# A nanobody against an archaeal PIN domain protein

A tyrosine stood out on one helical face of the target, a PIN domain protein from Archaea, amid phenylalanines and a scattering of acidic side chains. The binder facing it was a nanobody of 118 residues, numbered here sequentially rather than by an antibody scheme. All structures and outcomes came from computational predictions assessed at the interface, and none was measured.

Target sequence: MPSGNTKFLLDTYAWIEYFRGSSKGEIVNDLIDSEIIYTSIISIAELSDKYYRENLSEEWQDRYRFIVSESYIIQLSMEIAQRSGTRKWKLREENEDIGLADAMIIETAIQKKLTLVSGDPHFENLDNLLFLK

Starting binder: EVQLQASGGGLVQPGGSLRLSCAASGITFIINIMSWYRQAPGKQREVVATINSKGRTKYQDSVEGRFTISRDMAKNTVYLQMNSLKPEDTAVYFCNARSYYGGGREYWGQGTQVTVSS

Here is the predicted structure of the unmutated complex.
């Protein structure tokens, strides 16, 4: 477990595992309980899309309120937005499947000096990552 | 079995104070949010105050400045300090606990009556 002054950015994958109650989600549960947690506004958009598609719209409203109550929401600033396309291209040098939303979340973690928390295989080789196995 | 036990209600004169408490037992998981709700006769149950695991609070406008929610994380207990009570605060007060790991669980306590009258 990271300790001390580490601050964490939970990505969309991490939140999904948390609400799923998986073993990976248990790691996320421990972080939420004991650490300072951030969430990108992009993950809010992605979660709303996912849960609508899965016919979980009512559950999503309740989960959304929880995410906002338990984490600091980071907005998509101009600085993050204008650098995210370049970030995507650089990341795709190592993994062709990195999308723009992923790049925005990763850029957020970099600019805000947060440890990204994810189990997305596309991210496995990132610096400053808590990879969910 | 998860159980929420609310207590501290009673009859009080306008301007008086009461302190409600609600202890959660049978918990094997983290309670993320604890809340107080109230229901006056003929009215819908409404949220009065909420507090999360990090101590962030939110209040209904009509009680802000008069009521204070707090919690003891070690005891899984939530409190509602009610000051400057008014007759319109008369209601049955319910505590509520929510946990979100694994999709979400919600638990309700039995109500405790608060009556404010001269």
């Amino acid at each position: 477990m990271p300790s001390g002054n580490t601050k964490f950015l939970l990505d969309t994958y991490a939140w999904i595992e948390y609400f799923r109650g998986s073993s990976k989600g248990e790691i996320v549960n421990d972080l939420i309980d004991s650490e300072i947690i951030y969430t990108s506004i992009i993950s809010i958009a992605e979660l709303s899309d996912k849960y609508y598609r899965e016919n979980l719209s009512e559950e999503w409203q309740d989960r959304y309120r929880f995410i906002v109550s338990e984490s600091y929401i980071i907005q998509l600033s101009m600085e993050i937005a204008q650098r995210s396309g370049t970030r995507k291209w650089k990341l795709r040098e190592e993994n062709e499947d990195i999308g723009l939303a992923d790049a925005m979340i990763i850029e957020t973690a970099i600019q805000k000096k947060l440890t990204l928390v994810s189990g997305d295989p596309h991210f496995e080789n990132l610096d400053n990552l808590l990879f969910l196995k | 079995e998860v159980q929420l036990q609310a207590s501290g209600g009673g009859l009080v004169q306008p301007g008086g104070s009461l302190r409600l408490s609600c202890a959660a037992s049978g918990i094997t998981f983290i309670i993320n949010i604890m809340s107080w709700y109230r229901q006056a006769p003929g009215k819908q149950r409404e949220v009065v105050a909420t507090i999360n695991s990090k101590g962030r609070t939110k209040y209904q406008d009509s009680v802000e400045g008069r009521f204070t929610i707090s919690r003891d994380m070690a005891k899984n207990t939530v409190y509602l300090q009610m000051n400057s009570l008014k007759p319109e605060d008369t209601a049955v007060y319910f505590c509520n606990a929510r946990s979100y790991y694994g999709g979400g669980r919600e638990y309700w306590g039995q109500g405790t009556q608060v009556t404010v009258s001269s």

In the starting model, the binder's CDR3 lay against target Tyr18 and Phe19, CDR2 reached target Ser69 and Glu70, and CDR1 met target Asp33 and Phe66. In each trial, a script mutated the best design so far, the incumbent, and the variant was compared with it.

## CDR1 beside target Asp33

Trial 1. Carrying p.Ile30Gly, the binder was predicted to attach to the target more firmly. Ile30 had rested against target Asp33, whereas glycine made no lasting contact. Removing a greasy side chain from beside a carboxylate may have relieved a poor match or given the loop room to settle. The variant became the incumbent.

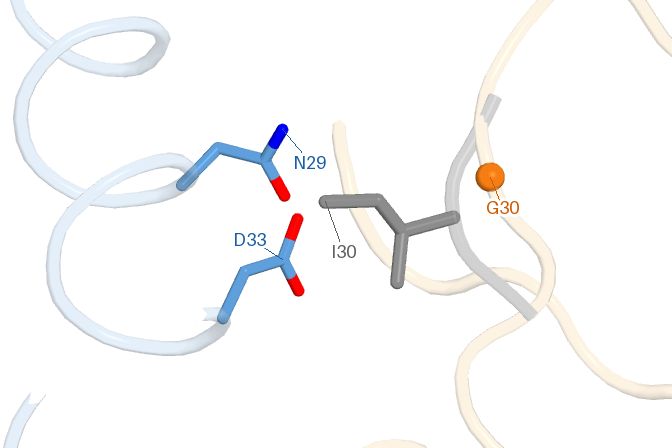
The p.Ile30Gly site near target Asn29 and Asp33, with the old side chain gray, the new one orange and target residues blue. Dashes in these pictures mark polar contacts in a single prediction; the text counts only contacts that most of the models share.

## CDR3 and the aromatic patch

Trial 2. For the p.Tyr100Lys/p.Gly102His variant, expected binding was much weaker than the incumbent's. The binder's Tyr100 had nestled among target Tyr18, Phe19, Asp62 and Phe66 and hydrogen-bonded to Asp62, while its Gly102 had bonded backbone to backbone with target Tyr18. The variant could not be placed reliably on the target. Losing the ring or crowding the glycine position could each have been responsible.

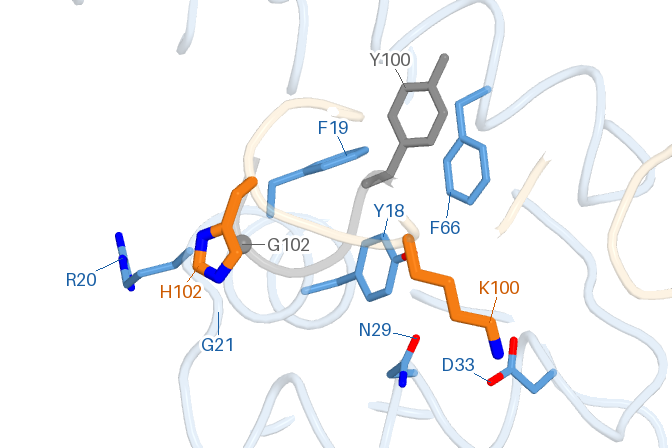
The p.Tyr100Lys/p.Gly102His variant laid onto the earlier design's pose, near target Tyr18, Phe19 and Phe66.

Trial 3. The p.Tyr100Asn variant, modelled in complex with the target, was seemingly a far weaker binder. It too lacked a credible pose, and here the cause was a single mutation. Asparagine can form hydrogen bonds, but it is small and polar, which suggested that the target's aromatic patch needed the broad face of the ring.

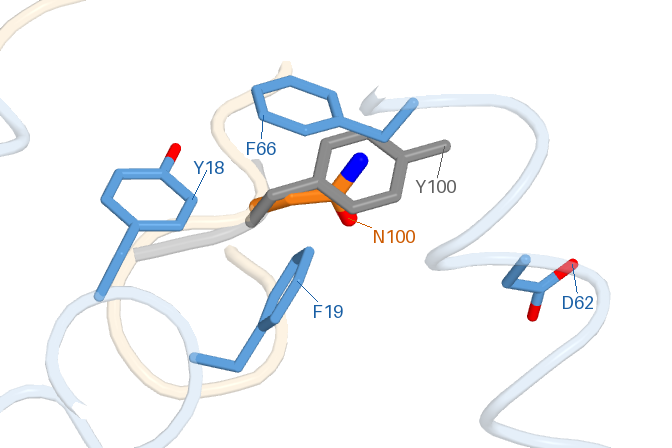
The p.Tyr100Asn site with target Tyr18, Phe19, Asp62 and Phe66.

Trial 4. The p.Ile33Asp/p.Gly103Tyr variant showed much poorer predicted binding. The binder's Ile33 had only grazed target Phe66, Ser69 and Glu70, and its Gly103 had made a main-chain hydrogen bond with target Phe19. No dependable complex emerged. Aspartate may have been repelled by target Glu70, or tyrosine may have been too bulky for so close a backbone approach.

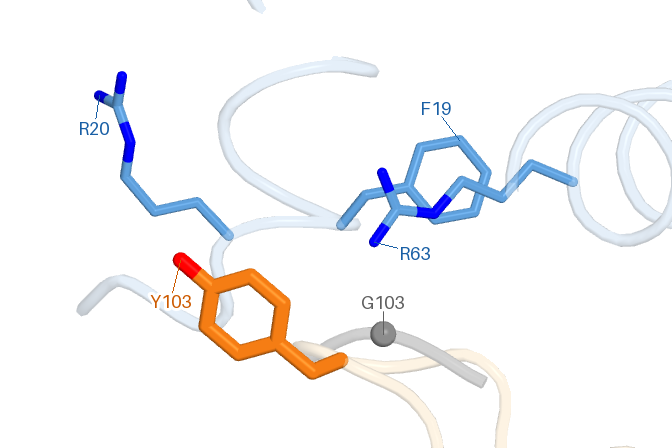
The p.Gly103Tyr site with target Phe19, Arg20 and Arg63.

Trial 5. When it came to p.Arg98Pro/p.Tyr101Phe, computed binding got much worse. The binder's Arg98 had formed a salt bridge with target Asp62. Its Tyr101 had lain along target Tyr18, Gly21, Gly25, Glu26 and Asn29, with hydrogen bonds to Tyr18 and the backbone of Gly21 and Ser22. The variant's placement was uncertain. Phenylalanine removed just a hydroxyl, while proline removed a charge and could have distorted the base of CDR3, but their effects were not separated.

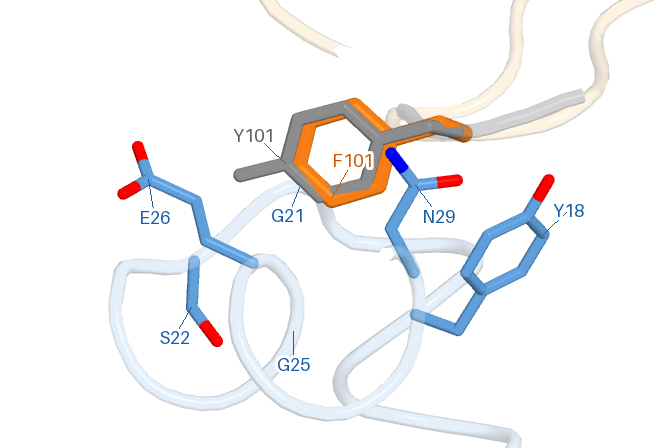
The p.Tyr101Phe site with target Tyr18, Gly21, Ser22, Gly25, Glu26 and Asn29.

## CDR2 and the tip of CDR3

Trial 6. With p.Ser53Phe, the binder was predicted to attach far less firmly. Ser53 had merely brushed target Asp33 and Glu70, yet replacing it left no trustworthy pose. A large hydrophobic ring probably did not fit between those carboxylates, so light contact had not meant spare room.

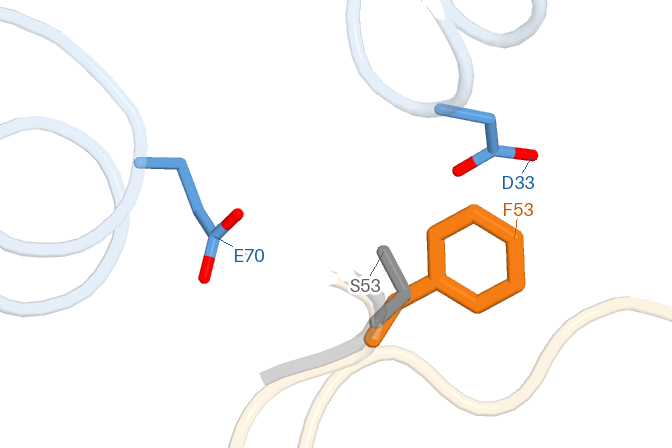
The p.Ser53Phe site with target Asp33 and Glu70.

Trial 7. For p.Tyr100Trp/p.Tyr101Thr, binding was expected to fall well below the incumbent's. Both tyrosines had made extensive contacts around target Tyr18, and without them the model found no convincing arrangement. Tryptophan might have overfilled the aromatic patch, and threonine might have been too short to follow the target helix. This pair could not show whether tryptophan alone was tolerated.

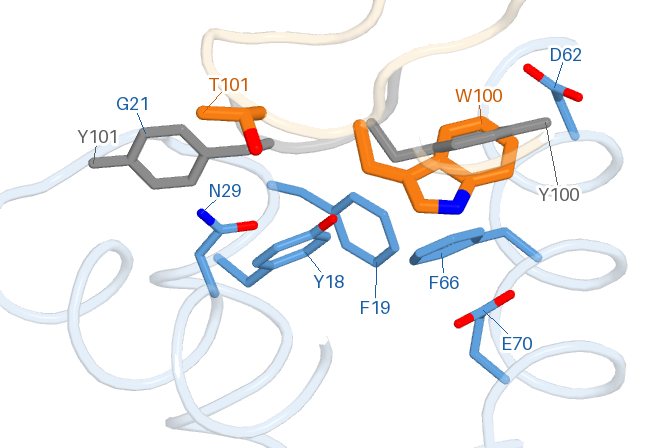
The p.Tyr100Trp/p.Tyr101Thr variant laid onto the earlier design's pose, near target Tyr18, Phe19, Asn29 and Phe66.

Trial 8. Modelled with the target, the p.Lys54Arg/p.Gly102Asp variant appeared a much weaker binder. In the incumbent, Lys54 had hydrogen-bonded to the backbone of target Ile32 and Glu35 and leaned on target Asp33. The variant had no reliable binding position. Arginine kept the charge, so suspicion fell more on adding a side chain where binder Gly102 met the backbone of target Tyr18, though neither mutation was tested alone.

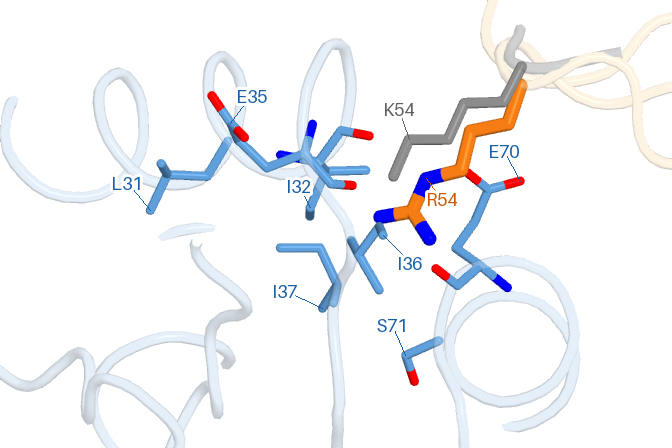
The p.Lys54Arg site, laid onto the earlier design's pose, with target Ile32, Glu35 and Glu70.

Trial 9. The p.Ser53Gly/p.Arg56Gly variant showed poorer binding in the prediction. Neither glycine kept a stable hold on the target. The hydrogen bond from binder Arg56 to the backbone of target Ser69 disappeared, and binder Asn52 stopped packing against target Glu70. Stripping these side chains may have loosened CDR2 as a whole.

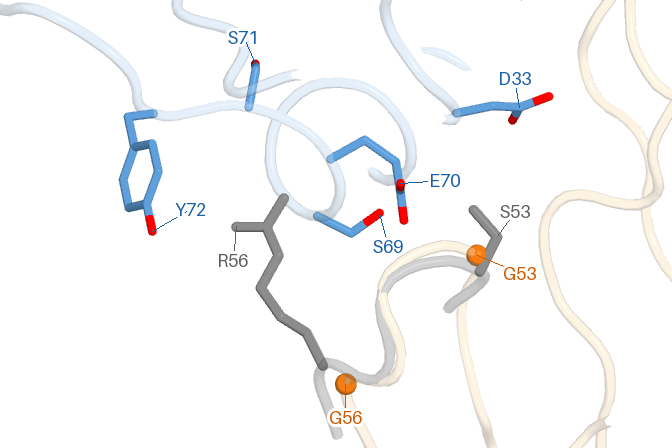
The p.Ser53Gly/p.Arg56Gly sites with target Asp33, Ser69 and Glu70.

## Around target Glu26, Asn29 and Asp62

Trial 10. As for p.Phe29Tyr/p.Gly104Lys, predicted binding got better. Neither original residue had engaged the target consistently. Now binder Tyr29 lay against target Glu26, and binder Lys104 rested on target Asp62 and formed a salt bridge with it. Asp62 in turn lost its salt bridge with binder Arg98 and its hydrogen bond with binder Tyr100. The new contacts apparently outweighed those losses, and both mutations were carried forward with shared credit.

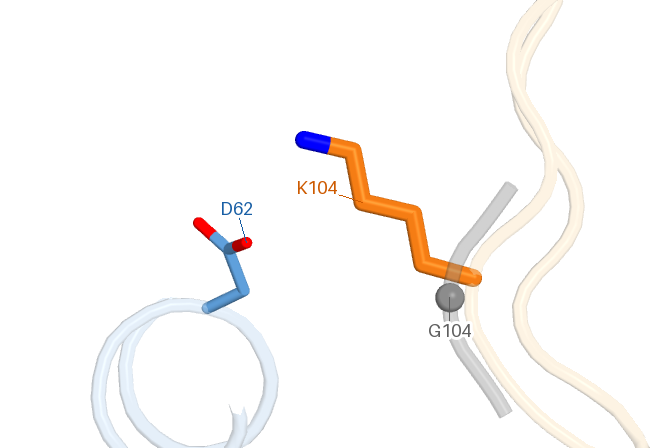
The p.Gly104Lys site with target Asp62.

Trial 11. Carrying p.Tyr101Ser, the binder was expected to hold the target much less firmly. Serine kept the backbone hydrogen bond to target Tyr18 and still touched Tyr18 and Asn29, but lost the tyrosine's contacts with target Gly21, Ser22, Gly25 and Glu26. A new hydrogen bond from binder Tyr29 to target Asn29 did not compensate. Position 101 seemed to need enough bulk to cover this surface.

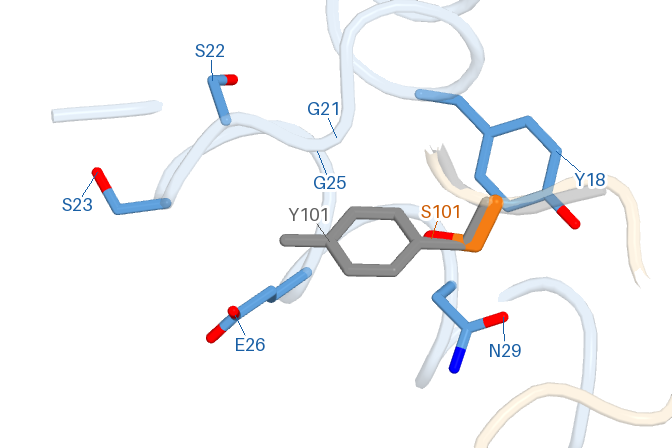
The p.Tyr101Ser site with target Tyr18, Gly21, Gly25, Glu26 and Asn29.

Trial 12. For the p.Tyr101Leu/p.Glu106Asp variant, expected binding was stronger than the incumbent's. Leucine kept the backbone bond to target Tyr18 and covered Tyr18, Gly21, Glu26 and Asn29, giving up contact with Gly25 and the hydrogen bonds to Gly21 and Ser22. Binder Tyr29 gained hydrogen bonds to target Asp30 and the backbone of target Glu26. Position 106 had no persistent contact before or after, so leucine was the likelier contributor, though unproven. Either way, an aromatic ring was dispensable at 101. Both mutations were kept.

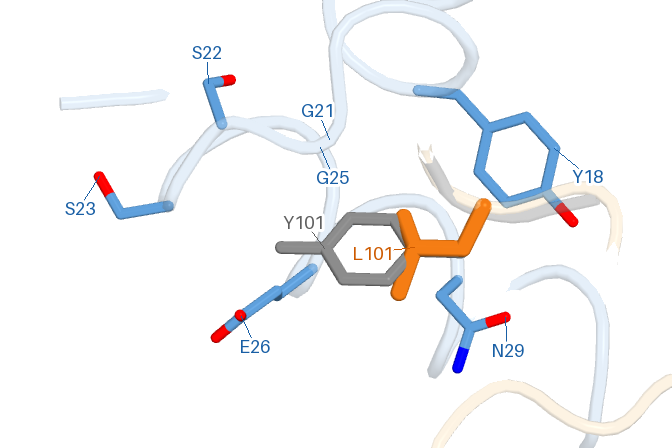
The p.Tyr101Leu site with target Tyr18, Gly21, Glu26 and Asn29.

Trial 13. In the modelled complex, the p.Tyr29Ile/p.Gly30Ser variant looked a far weaker binder. Isoleucine lost all the packing and hydrogen bonding that Tyr29 had supplied at target Glu26 and Asp30. Where the binder's glycine had skimmed target Asn29, serine bonded to target Asn29 and Asp33, and binder Lys54 gained a bond to the backbone of target Glu70. Those additions presumably could not replace the tyrosine, although serine may have had its own cost.

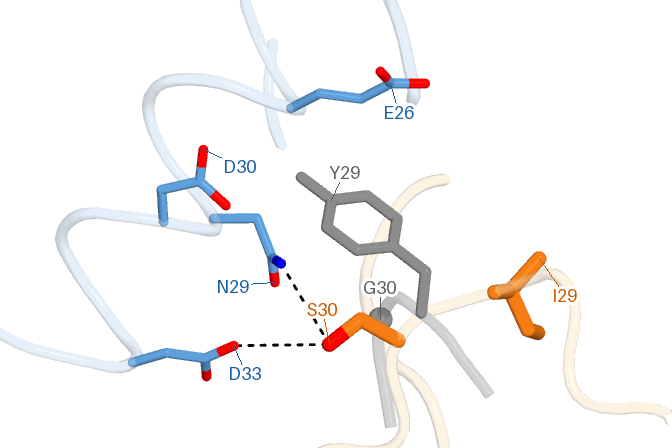
The p.Tyr29Ile/p.Gly30Ser sites with target Glu26, Asn29, Asp30 and Asp33.

Trial 14. The p.Leu101Pro variant showed much poorer computed binding. Leu101 had combined side-chain packing with a backbone hydrogen bond to target Tyr18, and with proline no well-defined complex remained. Proline lacks an amide hydrogen and restricts the main chain, so it probably disrupted the shape of the CDR3 tip as well as covering less surface.

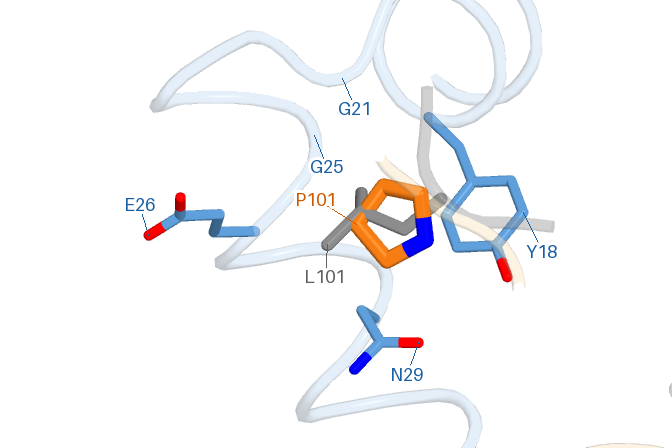
The p.Leu101Pro site with target Tyr18, Gly21, Gly25, Glu26 and Asn29.

## The acidic rim

Trial 15. When it came to p.Lys54Tyr, modelled binding got worse. Tyrosine kept a hydrogen bond to the backbone of target Glu35 but left target Ile32 and Asp33, instead lying against target Glu70 and bonding to its backbone. Binder Asn52 gained a bond to the backbone of target Ser69. Binder Ser53, which in the incumbent hydrogen-bonded to target Asp33, switched to Glu70. The contacts alone did not explain the decline, but losing a positive charge among acidic residues might have.

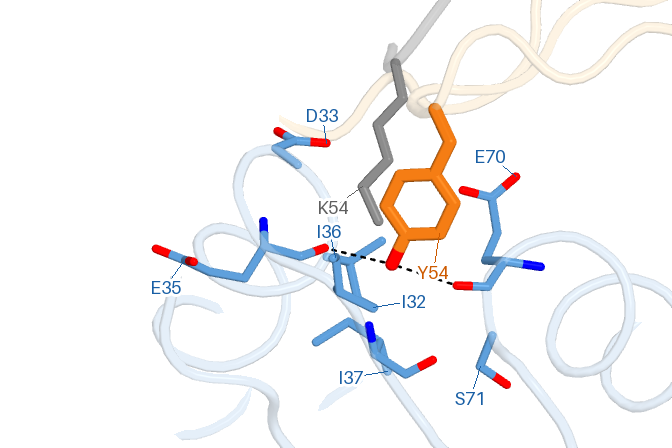
The p.Lys54Tyr site with target Ile32, Asp33, Glu35 and Glu70.

Trial 16. With p.Tyr29Glu/p.Arg56Gln, the binder was predicted to attach much less firmly. Glutamate gave up the tyrosine's hold on target Glu26 and Asp30 and only grazed target Asn29. Glutamine lost the arginine's bond to the backbone of target Ser69. Binder Ser53 also lost its bond to target Asp33, and binder Tyr100 its packing against target Asp62. Both mutations made the binder more negative, which likely suited this acidic face poorly.

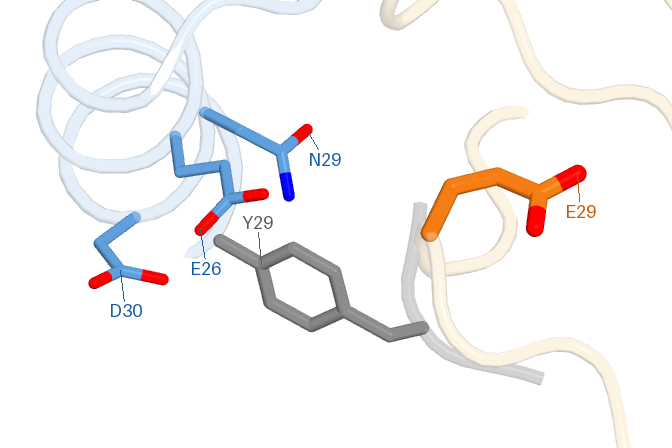
The p.Tyr29Glu site with target Glu26, Asn29 and Asp30.

Trial 17. For the p.Ser53Asp variant, binding was expected to be weaker than the incumbent's. Serine had sat against target Asp33 and hydrogen-bonded to it. Aspartate instead put a negative charge close to target Asp33 and Glu70, and binder Asn52 lost its packing against Glu70. Repulsion was the most natural explanation.

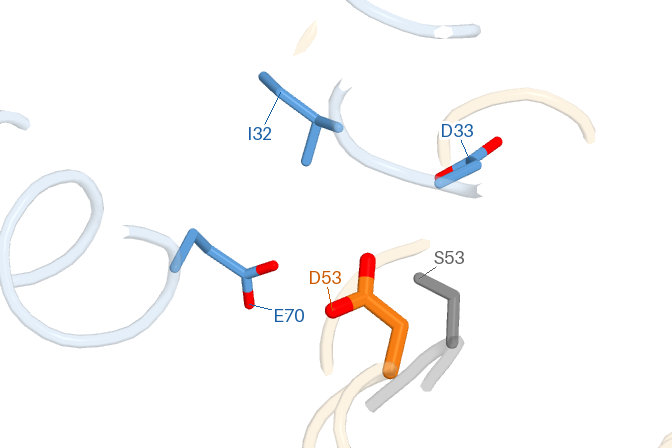
The p.Ser53Asp site with target Ile32, Asp33 and Glu70.

## What the target wanted

The best design overall was the incumbent from trial 12, carrying p.Phe29Tyr/p.Ile30Gly/p.Tyr101Leu/p.Gly104Lys/p.Glu106Asp. Its predicted binding was far better than the starting binder's, although confidence in the modelled interface was only moderate.

Final binder: EVQLQASGGGLVQPGGSLRLSCAASGITYGINIMSWYRQAPGKQREVVATINSKGRTKYQDSVEGRFTISRDMAKNTVYLQMNSLKPEDTAVYFCNARSYLGGKRDYWGQGTQVTVSS

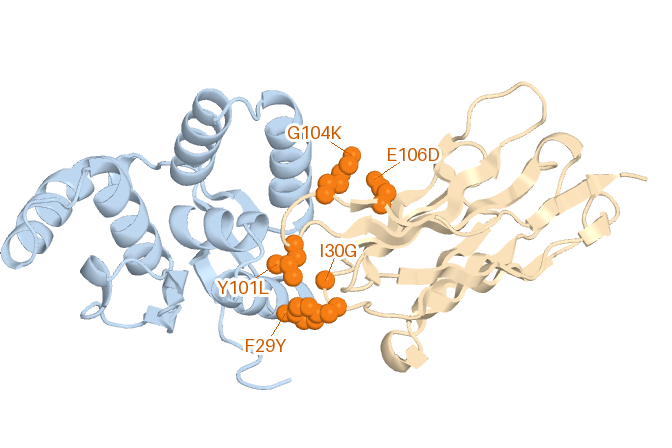
The whole final complex, with the target pale blue, the binder pale orange and side chains that differ from the start as orange spheres.

The predictions favored a CDR3 with tyrosine at 100 against target Tyr18, Phe19 and Phe66, and a substantial hydrophobic side chain such as leucine at 101. Glycines at 102 and 103 bonded to the target backbone, and every variant replacing either fared badly, though always alongside another mutation. Lysine at 104 paired with target Asp62.

In CDR1, the models favored tyrosine at 29, bonding to target Glu26 and Asp30, and glycine at 30. The binder's Asn32, never varied, bonded to target Tyr18 and Asn29 and lay against Phe66. In CDR2, the favored set was Asn52 at target Glu70, a small neutral hydrogen-bond donor at 53 for target Asp33, and Lys54 and Arg56 reaching the target backbone.

The predictions argued against asparagine at binder position 100, serine or proline at 101, a bulky ring at 53, trading away the positive charges of CDR2, and placing acidic side chains beside the target's carboxylates.